# Fitting a nanobody to a bacterial sulfurtransferase

How does a binder hold a surface that is partly greasy and partly charged? Our site, on a bacterial sulfurtransferase, sets hydrophobic side chains from a helix and neighbouring strands among acidic and basic ones. A nanobody has to cover the former without stranding the latter away from water. Computation supplies every structure here, and every verdict on whether a change strengthens binding, weakens it or leaves it alone; nothing is measured.

The target: MSDITAQEVHKLITDNQGNDNFVILDVRAPQEFASGYIEGAINFNYIASNFKEEIEKLDRNKTYLVYCQSGRRSSAATKIMQELGFEDVYNMQGGFSQWQAENLSVVKE

The starting nanobody: EVQLVESGGGVVQPGGSLRLSCVASRIIFEKNAFAWYRQTPGNQRDWLATILYGALAFYADSVKGRFTVSRDNAKNTVYLQMNSLRPEDTALYYCRDRNGNYWGQGTLVTVSS

Modelled complex:
């Protein structure tokens, strides 16, 4: 299990722009996502009843960076993904809260 | 106990290229991330690049665009391809697993005309 820091995530995003094999998953609730998120993230609500079904549709061969607000939901989500055969999955330590505390860029729709 | 052995260092002219190798043992290689560092005498080790469990990597600004880290899980080996080398790249180069505390002897790279 590997947690990576918000600053490491920022470098990873910068260094891998246009890499279709790198996917950012925001596992917060849709309202949290709508209030601001990391550019490029797609939203998969961890507490939704269909979370596991939706994750099962994803390509196992890609790299996934998973975050939530604090890191708790995303830590659980990465464990589910690992059980489903995803081998290249990372949790962002401290979640979106840490990302915001470090003044890293946020996108809002 | 993790063991990492660096090799491939040598003397090159400015603008030249080298490929460093790091062979890991006593570790589940495919489940670990690895990083490259370098050190000049009297200074602390500087982080250069990290490669995650797959092929994704990120770099220090000082080497971005010139250095590429890669891995071969079948050979338990991490590589650092160094291009467009400059005299300031002269240093002892180390690899280590991201979570480990092991520092081997490193491999020396000298860039001089």
């Amino acid at each position: 299990m590997s947690d990576i820091t918000a600053q490491e995530v920022h470098k990873l995003i910068t260094d891998n722009q246009g890499n279709d094999n790198f996917v950012i998953l925001d596992v917060r609730a849709p309202q949290e996502f709508a209030s601001g998120y990391i550019e490029g993230a797609i939203n998969f609500n961890y507490i939704a009843s269909n979370f596991k079904e939706e994750i099962e549709k994803l390509d196992r061969n890609k790299t996934y960076l998973v975050y939530c607000q604090s890191g708790r939901r995303s830590s659980a989500a990465t464990k589910i993904m690992q059980e489903l055969g995803f081998e290249d999955v990372y949790n962002m330590q401290g979640g979106f809260s840490q990302w915001q505390a470090e003044n890293l860029s946020v996108v809002k729709e | 106990e993790v063991q990492l052995v660096e090799s491939g260092g040598g003397v090159v002219q400015p603008g030249g290229s080298l490929r460093l190798s790091c062979v890991a043992s006593r570790i589940i290689f495919e489940k670990n991330a690895f990083a490259w560092y370098r050190q000049t005498p009297g200074n602390q080790r500087d982080w250069l690049a990290t490669i995650l469990y797959g092929a994704l990597a990120f770099y220090a600004d000082s080497v971005k665009g010139r250095f590429t880290v890669s891995r071969d899980n079948a050979k338990n080996t991490v590589y650092l391809q160094m291009n467009s080398l400059r005299p300031e790249d002269t240093a002892l180069y180390y690899c280590r697993d991201r979570n480990g505390n092991y520092w081997g002897q490193g491999t020396l790279v000298t860039v001089s005309s």

Numbering runs sequentially along each chain, with no antibody scheme. Every edit is to the nanobody, and each mutant is compared with the parent sequence, the best design up to that point.

At the outset, CDR2 supplies most of the interface. Its backbone hydrogen-bonds to target D15, N16, D88 and Y90, while its L52, L56 and F58 gather around target L12.

## 1. L56R and R98Q

With L56R in CDR2 and R98Q in CDR3, the mutant is predicted to bind more weakly. In the parent, L56 rests against target L12, F22 and T63, while R98 forms a salt bridge with target E8 and a hydrogen bond to the D3 backbone. The mutant cannot be placed reliably. Bringing a charge to a greasy patch could be costly, as could removing one from a salt bridge. We keep the parent.

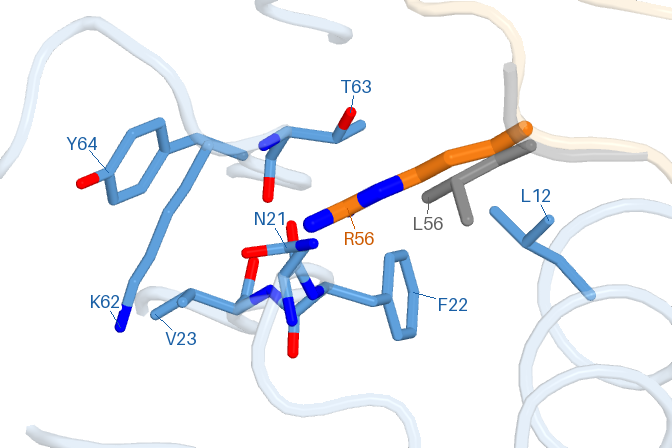
L56R overlaid on the parent's pose near target L12, F22 and T63, with the old side chain gray, the new one orange and target residues blue. Throughout, dashed lines are the polar contacts of just the one model drawn; a bond that most other predictions lack is treated as absent in the text.

## 2. L52W

The single CDR2 edit L52W has a negative predicted effect and is dropped. The leucine touches target L12 and Y90. Tryptophan may be too bulky for that space, although its position is too uncertain to tell.

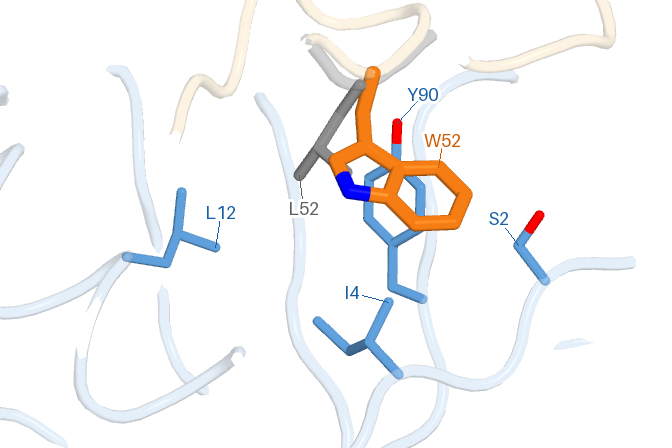
L52W overlaid on the parent's pose, with target I4, L12 and Y90.

## 3. F58Y and R98W

Combining F58Y in CDR2 with R98W gives a mutant that is inferior by the score. F58 lies along the target helix at E8, K11, L12 and D15. Tyrosine adds a hydroxyl that may lack a partner there, and tryptophan cannot replace arginine's salt bridge. No dependable pose emerges, and neither edit is kept.

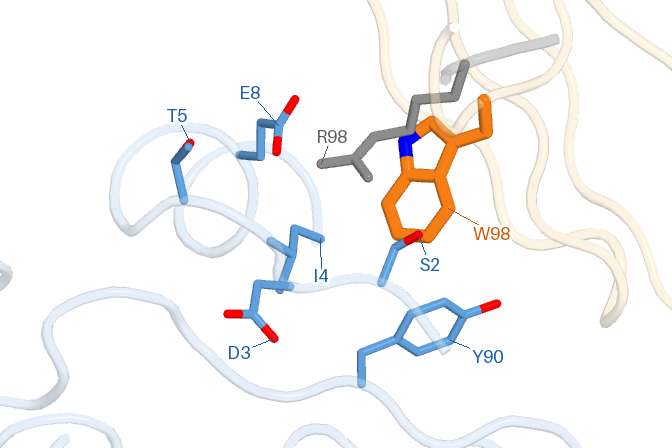
R98W near target D3, I4 and E8.

## 4. L56Y and Y59F

The CDR2 edits L56Y and Y59F leave predicted binding about the same. Y59 bonds to target D15 through its backbone, so its hydroxyl may be dispensable. Tyrosine at 56 offers a larger surface to target L12, F22 and T63, but the pose is uncertain and we cannot say whether it fits. The parent stands.

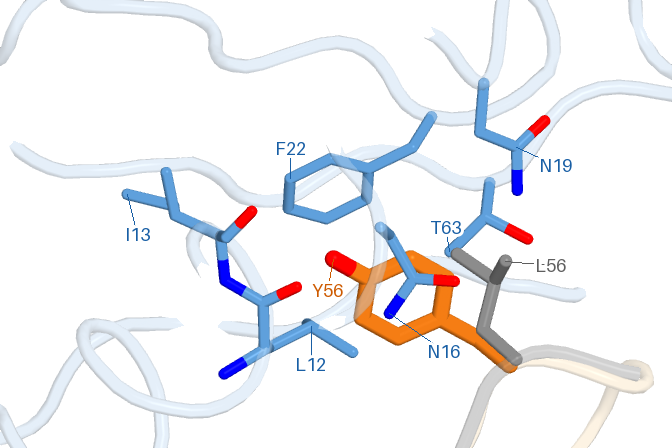
L56Y overlaid on the parent's pose, with target L12, F22 and T63.

## 5. L52F and N99R

With L52F and the CDR3 edit N99R, the nanobody is predicted to bind more tightly. Phenylalanine keeps leucine's contacts with target L12 and Y90 and also reaches T63. R99 only grazes target M1, where asparagine had no stable partner. Meanwhile, binder Y53 loses its contacts with target S2 and its backbone bond to Y90. The ring's wider reach may outweigh those losses, but the edits are not tested separately. Both enter the parent sequence.

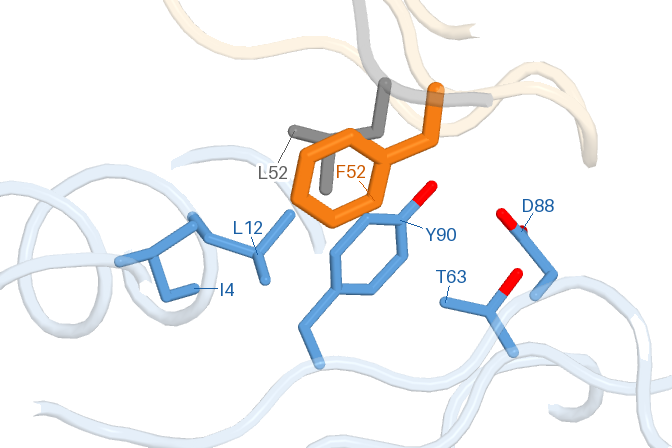
L52F among target L12, T63 and Y90.

## 6. G54E, F58Y, R98H and R99V

Together, G54E, F58Y, R98H and R99V have a strongly negative predicted effect. G54, in CDR2, makes a backbone hydrogen bond to target D88, so glutamate would bring acid close to acid. The other edits alter the ring against the helix and remove the arginines facing target E8 and M1. With no trustworthy pose, we cannot divide the blame. All are discarded.

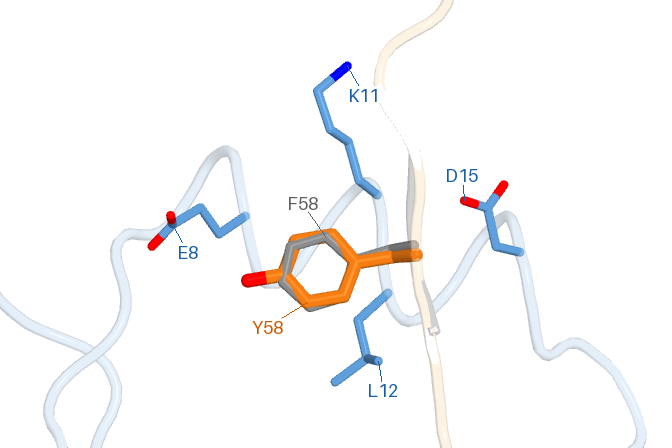
F58Y beside target E8, K11, L12 and D15.

## 7. R98M and G100N

The CDR3 pair R98M and G100N is predicted to bind much more tightly. Methionine gives up the salt bridge to target E8 and settles against I4, while position 100 has no lasting contact before or after. Elsewhere, binder A33 meets target Y90, Y53 regains its backbone bond to Y90, and L56 slips away from target L12.

An exposed salt bridge often earns little, because water competes for both charges. A flexible hydrophobic chain may suit this spot better, although N100 could contribute by shaping the loop. Both edits are carried forward.

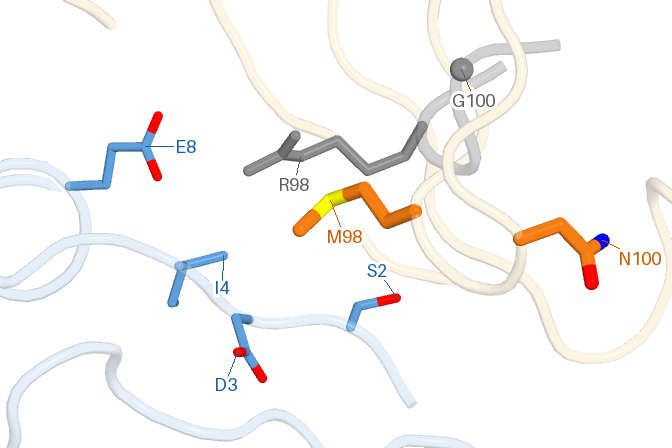
R98M and G100N, with target S2, D3, I4 and E8.

## 8. F52V

F52V is far inferior by the score. The shorter valine keeps target Y90 and picks up D88, but no longer reaches L12 or T63. In this parent, that loss of hydrophobic cover is a plausible cost. F52 stays.

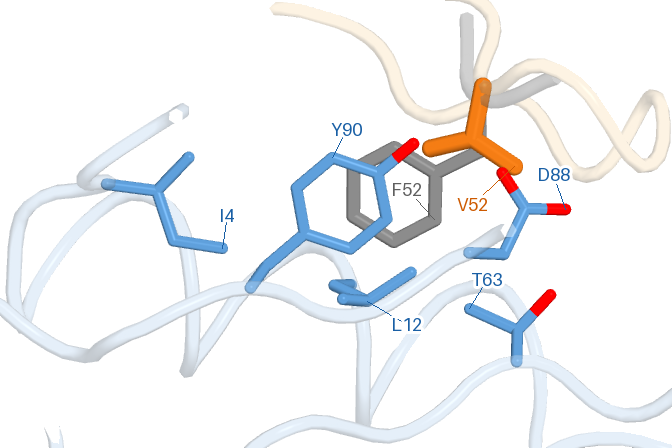
F52V with target L12, T63, D88 and Y90.

## 9. A57Q

The predicted effect of A57Q, in CDR2, is positive. Alanine and glutamine make the same backbone hydrogen bond to target N16, so the contacts do not explain the gain. Q57 joins the parent sequence.

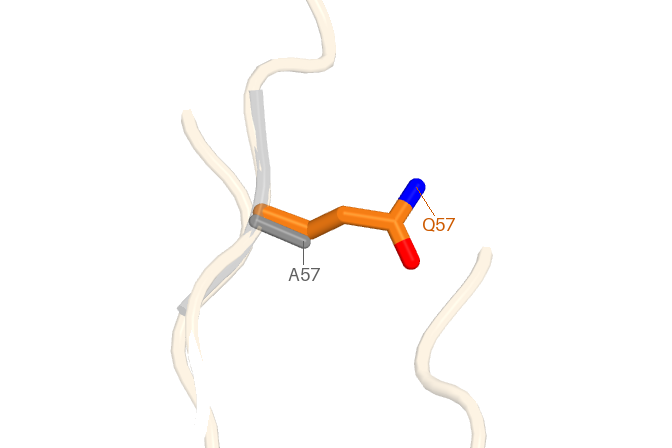
A57Q, with no target residue close enough to be drawn.

## 10. F58S

F58S is predicted to bind far more weakly. Serine still touches target K11 and L12 but loses E8 and D15. Binder F52 also leaves target T63, and Y53 loses its backbone bond to Y90. A new hydrogen bond from binder R99 to the target E87 backbone does not compensate. This single edit suggests that the broad ring both covers the helix and steadies the rest of CDR2. We keep F58.

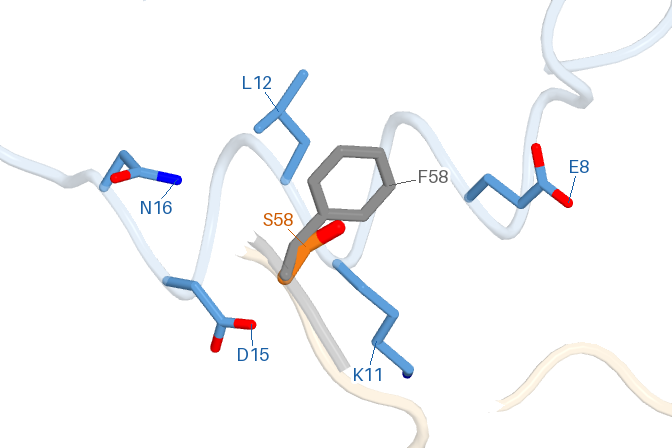
F58S beside target E8, K11, L12 and D15.

## 11. F52V

Made in the parent that carries Q57, F52V leaves predicted binding essentially unchanged. Phenylalanine here touches target I4, L12, T63 and Y90, and valine again touches only D88 and Y90. The contacts do not explain why a similar trade was so costly in mutant 8. Either the background matters or the prediction is variable. The parent is retained.

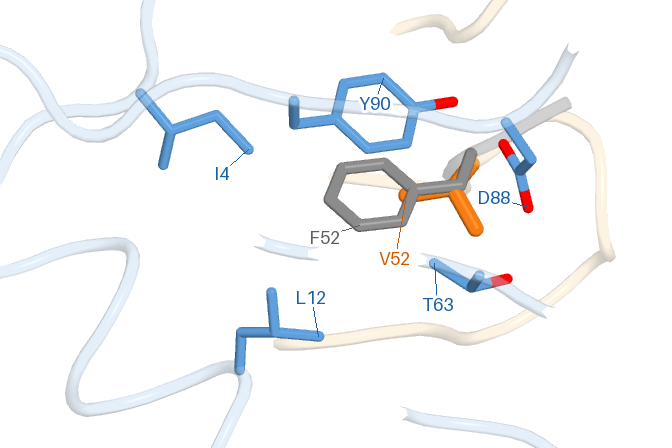
F52V with target I4, L12, T63, D88 and Y90.

## 12. N32G and F52V

Pairing N32G in CDR1 with F52V has a large negative predicted effect, and the mutant finds no reliable pose. Since F52V alone is neutral in this parent, suspicion falls on N32G or the combination. N32 has no persistent target contact, but glycine might loosen a loop that supports the binding face. Neither edit is adopted.

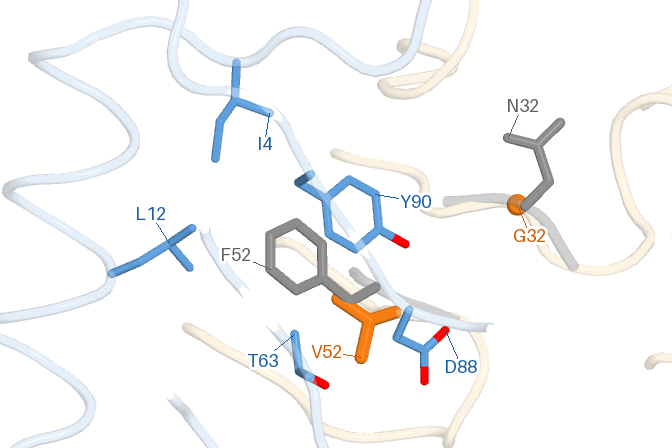
N32G and F52V, with target L12, T63, D88 and Y90.

## 13. Y53L

With Y53L in CDR2, the nanobody is predicted to bind much more weakly. Tyrosine leans on target E87 while its backbone bonds to D88 and Y90. Leucine touches E87 and D88 and keeps the D88 bond, but the Y90 bond disappears, as does binder F52's contact with target I4. A side-chain edit seems to have shifted the loop's backbone. Y53 stays.

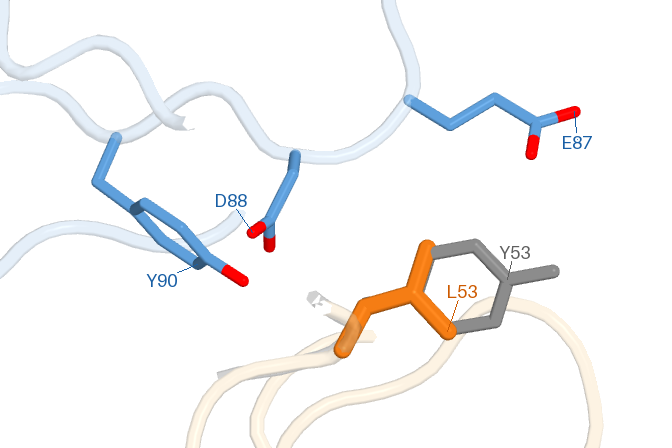
Y53L beside target E87, D88 and Y90.

## 14. Y53I

Y53I is also far inferior by the score, and its placement is unresolved. Isoleucine branches next to the backbone, which might disturb the bonds to target D88 and Y90. The parent is unchanged.

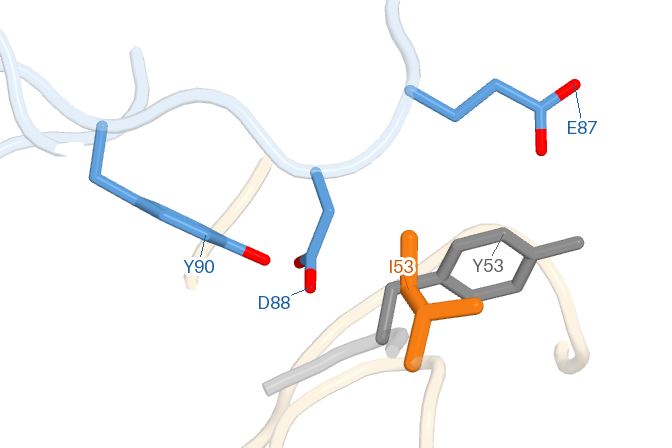
Y53I beside target E87, D88 and Y90.

## 15. F52V, Y53L, A55G and N101G

The mutant with F52V, Y53L and A55G in CDR2 and N101G in CDR3 is predicted to bind more tightly. V52 again gives up target I4, L12 and T63, touching D88 and Y90. L53 lies against E87 and D88, and this time its backbone bonds to both D88 and Y90. Position 55 has no regular target contact in either form, and G101 loses asparagine's faint touch on S2.

Neither F52V nor Y53L helps alone. Perhaps the smaller side chains fit together, or glycine at 55 lets the loop keep its backbone bonds, but no mutant separates these ideas. All four edits pass into the parent sequence.

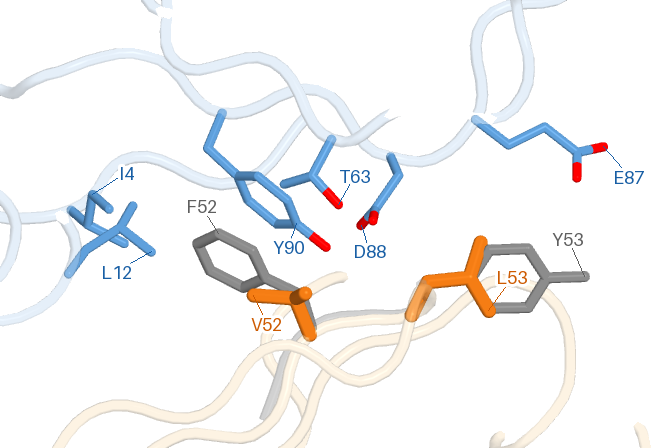
F52V and Y53L with target L12, T63, E87, D88 and Y90.

## 16. G54A and L56Y

For G54A with L56Y, the predicted effect is strongly negative. Alanine preserves the backbone bond to target D88. Tyrosine keeps leucine's contacts with target N16 and T63, trades F22 for N19, and hydrogen-bonds to N19. Binder R99 also gains a backbone bond to target S2.

The added bonds are evidently not enough. Losing F22 may matter, but L56Y was tolerated in mutant 4, and alanine may strain a turn that needs glycine. We keep the parent.

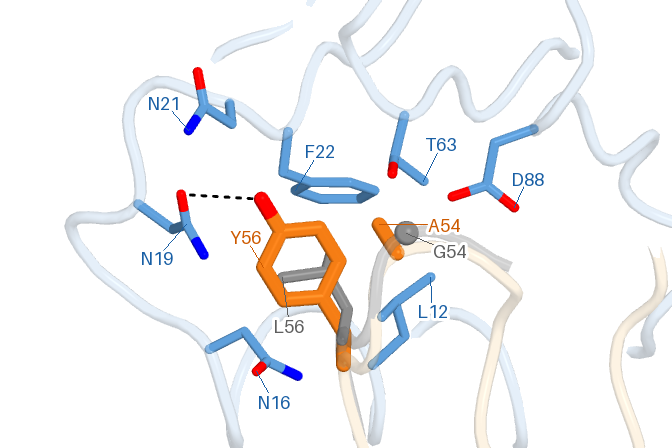
G54A and L56Y with target N16, N19, F22, T63 and D88.

## 17. G54S and F58R

G54S with F58R is predicted to bind far more weakly, with no convincing pose. Serine adds a side chain where the backbone meets target D88. Arginine could in principle pair with target E8 or D15, but it removes the ring over L12 and brings positive charge near K11. Either edit could be responsible, and both are dropped.

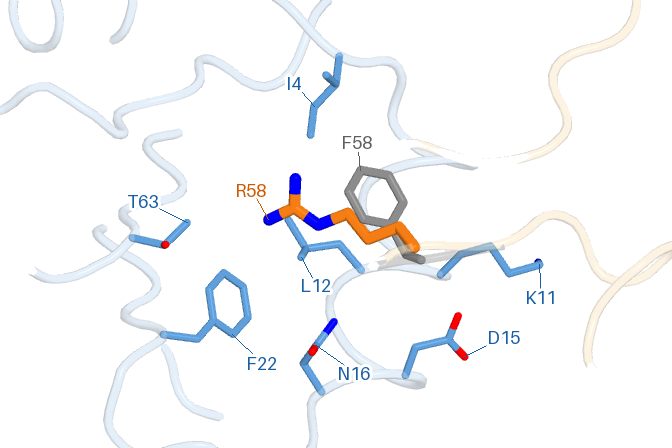
F58R overlaid on the parent's pose, with target K11, L12 and D15.

## What this target asks of a binder

The best design overall is mutant 15, with a confidently modelled interface and much tighter predicted binding than the start. Its net edits are L52V, Y53L, A55G, A57Q, R98M, N99R, G100N and N101G.

The final sequence: EVQLVESGGGVVQPGGSLRLSCVASRIIFEKNAFAWYRQTPGNQRDWLATIVLGGLQFYADSVKGRFTVSRDNAKNTVYLQMNSLRPEDTALYYCRDMRNGYWGQGTLVTVSS

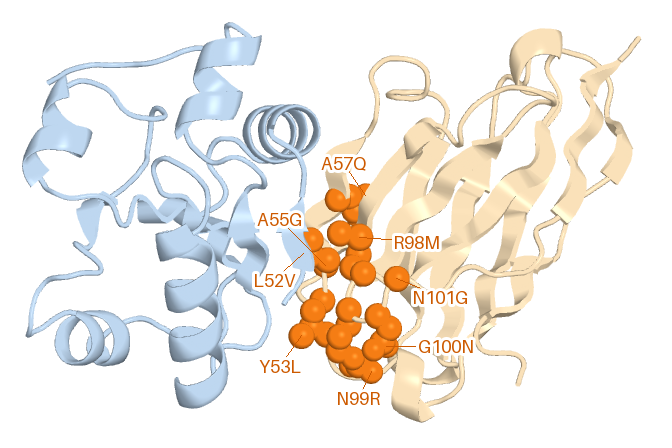
The final complex, with the target pale blue, the binder pale orange and side chains that differ from the start as orange spheres.

The predictions favor a CDR2 held by its backbone, with binder positions 53 and 54 bonded to the target's D88–Y90 stretch, 57 to N16 and 59 to D15. Glutamine is preferred to alanine at 57, for reasons the contacts leave open. Among side chains, the clearest preference is phenylalanine at 58, across the helix around target L12. Leucine at 56 covers target F22 and T63, and methionine at 98, introduced with N100, is favored over the original arginine. Around these, binder W47 meets the helix and A33 meets target Y90, while binder K31, D61 and K64 form salt bridges with target E87, K11 and D15, respectively.

Positions 52 and 53 are best chosen together: the predictions support phenylalanine with tyrosine, or valine with leucine when G55 and G101 accompany them. They argue against tryptophan at 52, serine at 58, and leucine or isoleucine alone at 53. Every mutant that replaces G54 also fares poorly, though always alongside other edits, so keeping that glycine is the cautious choice.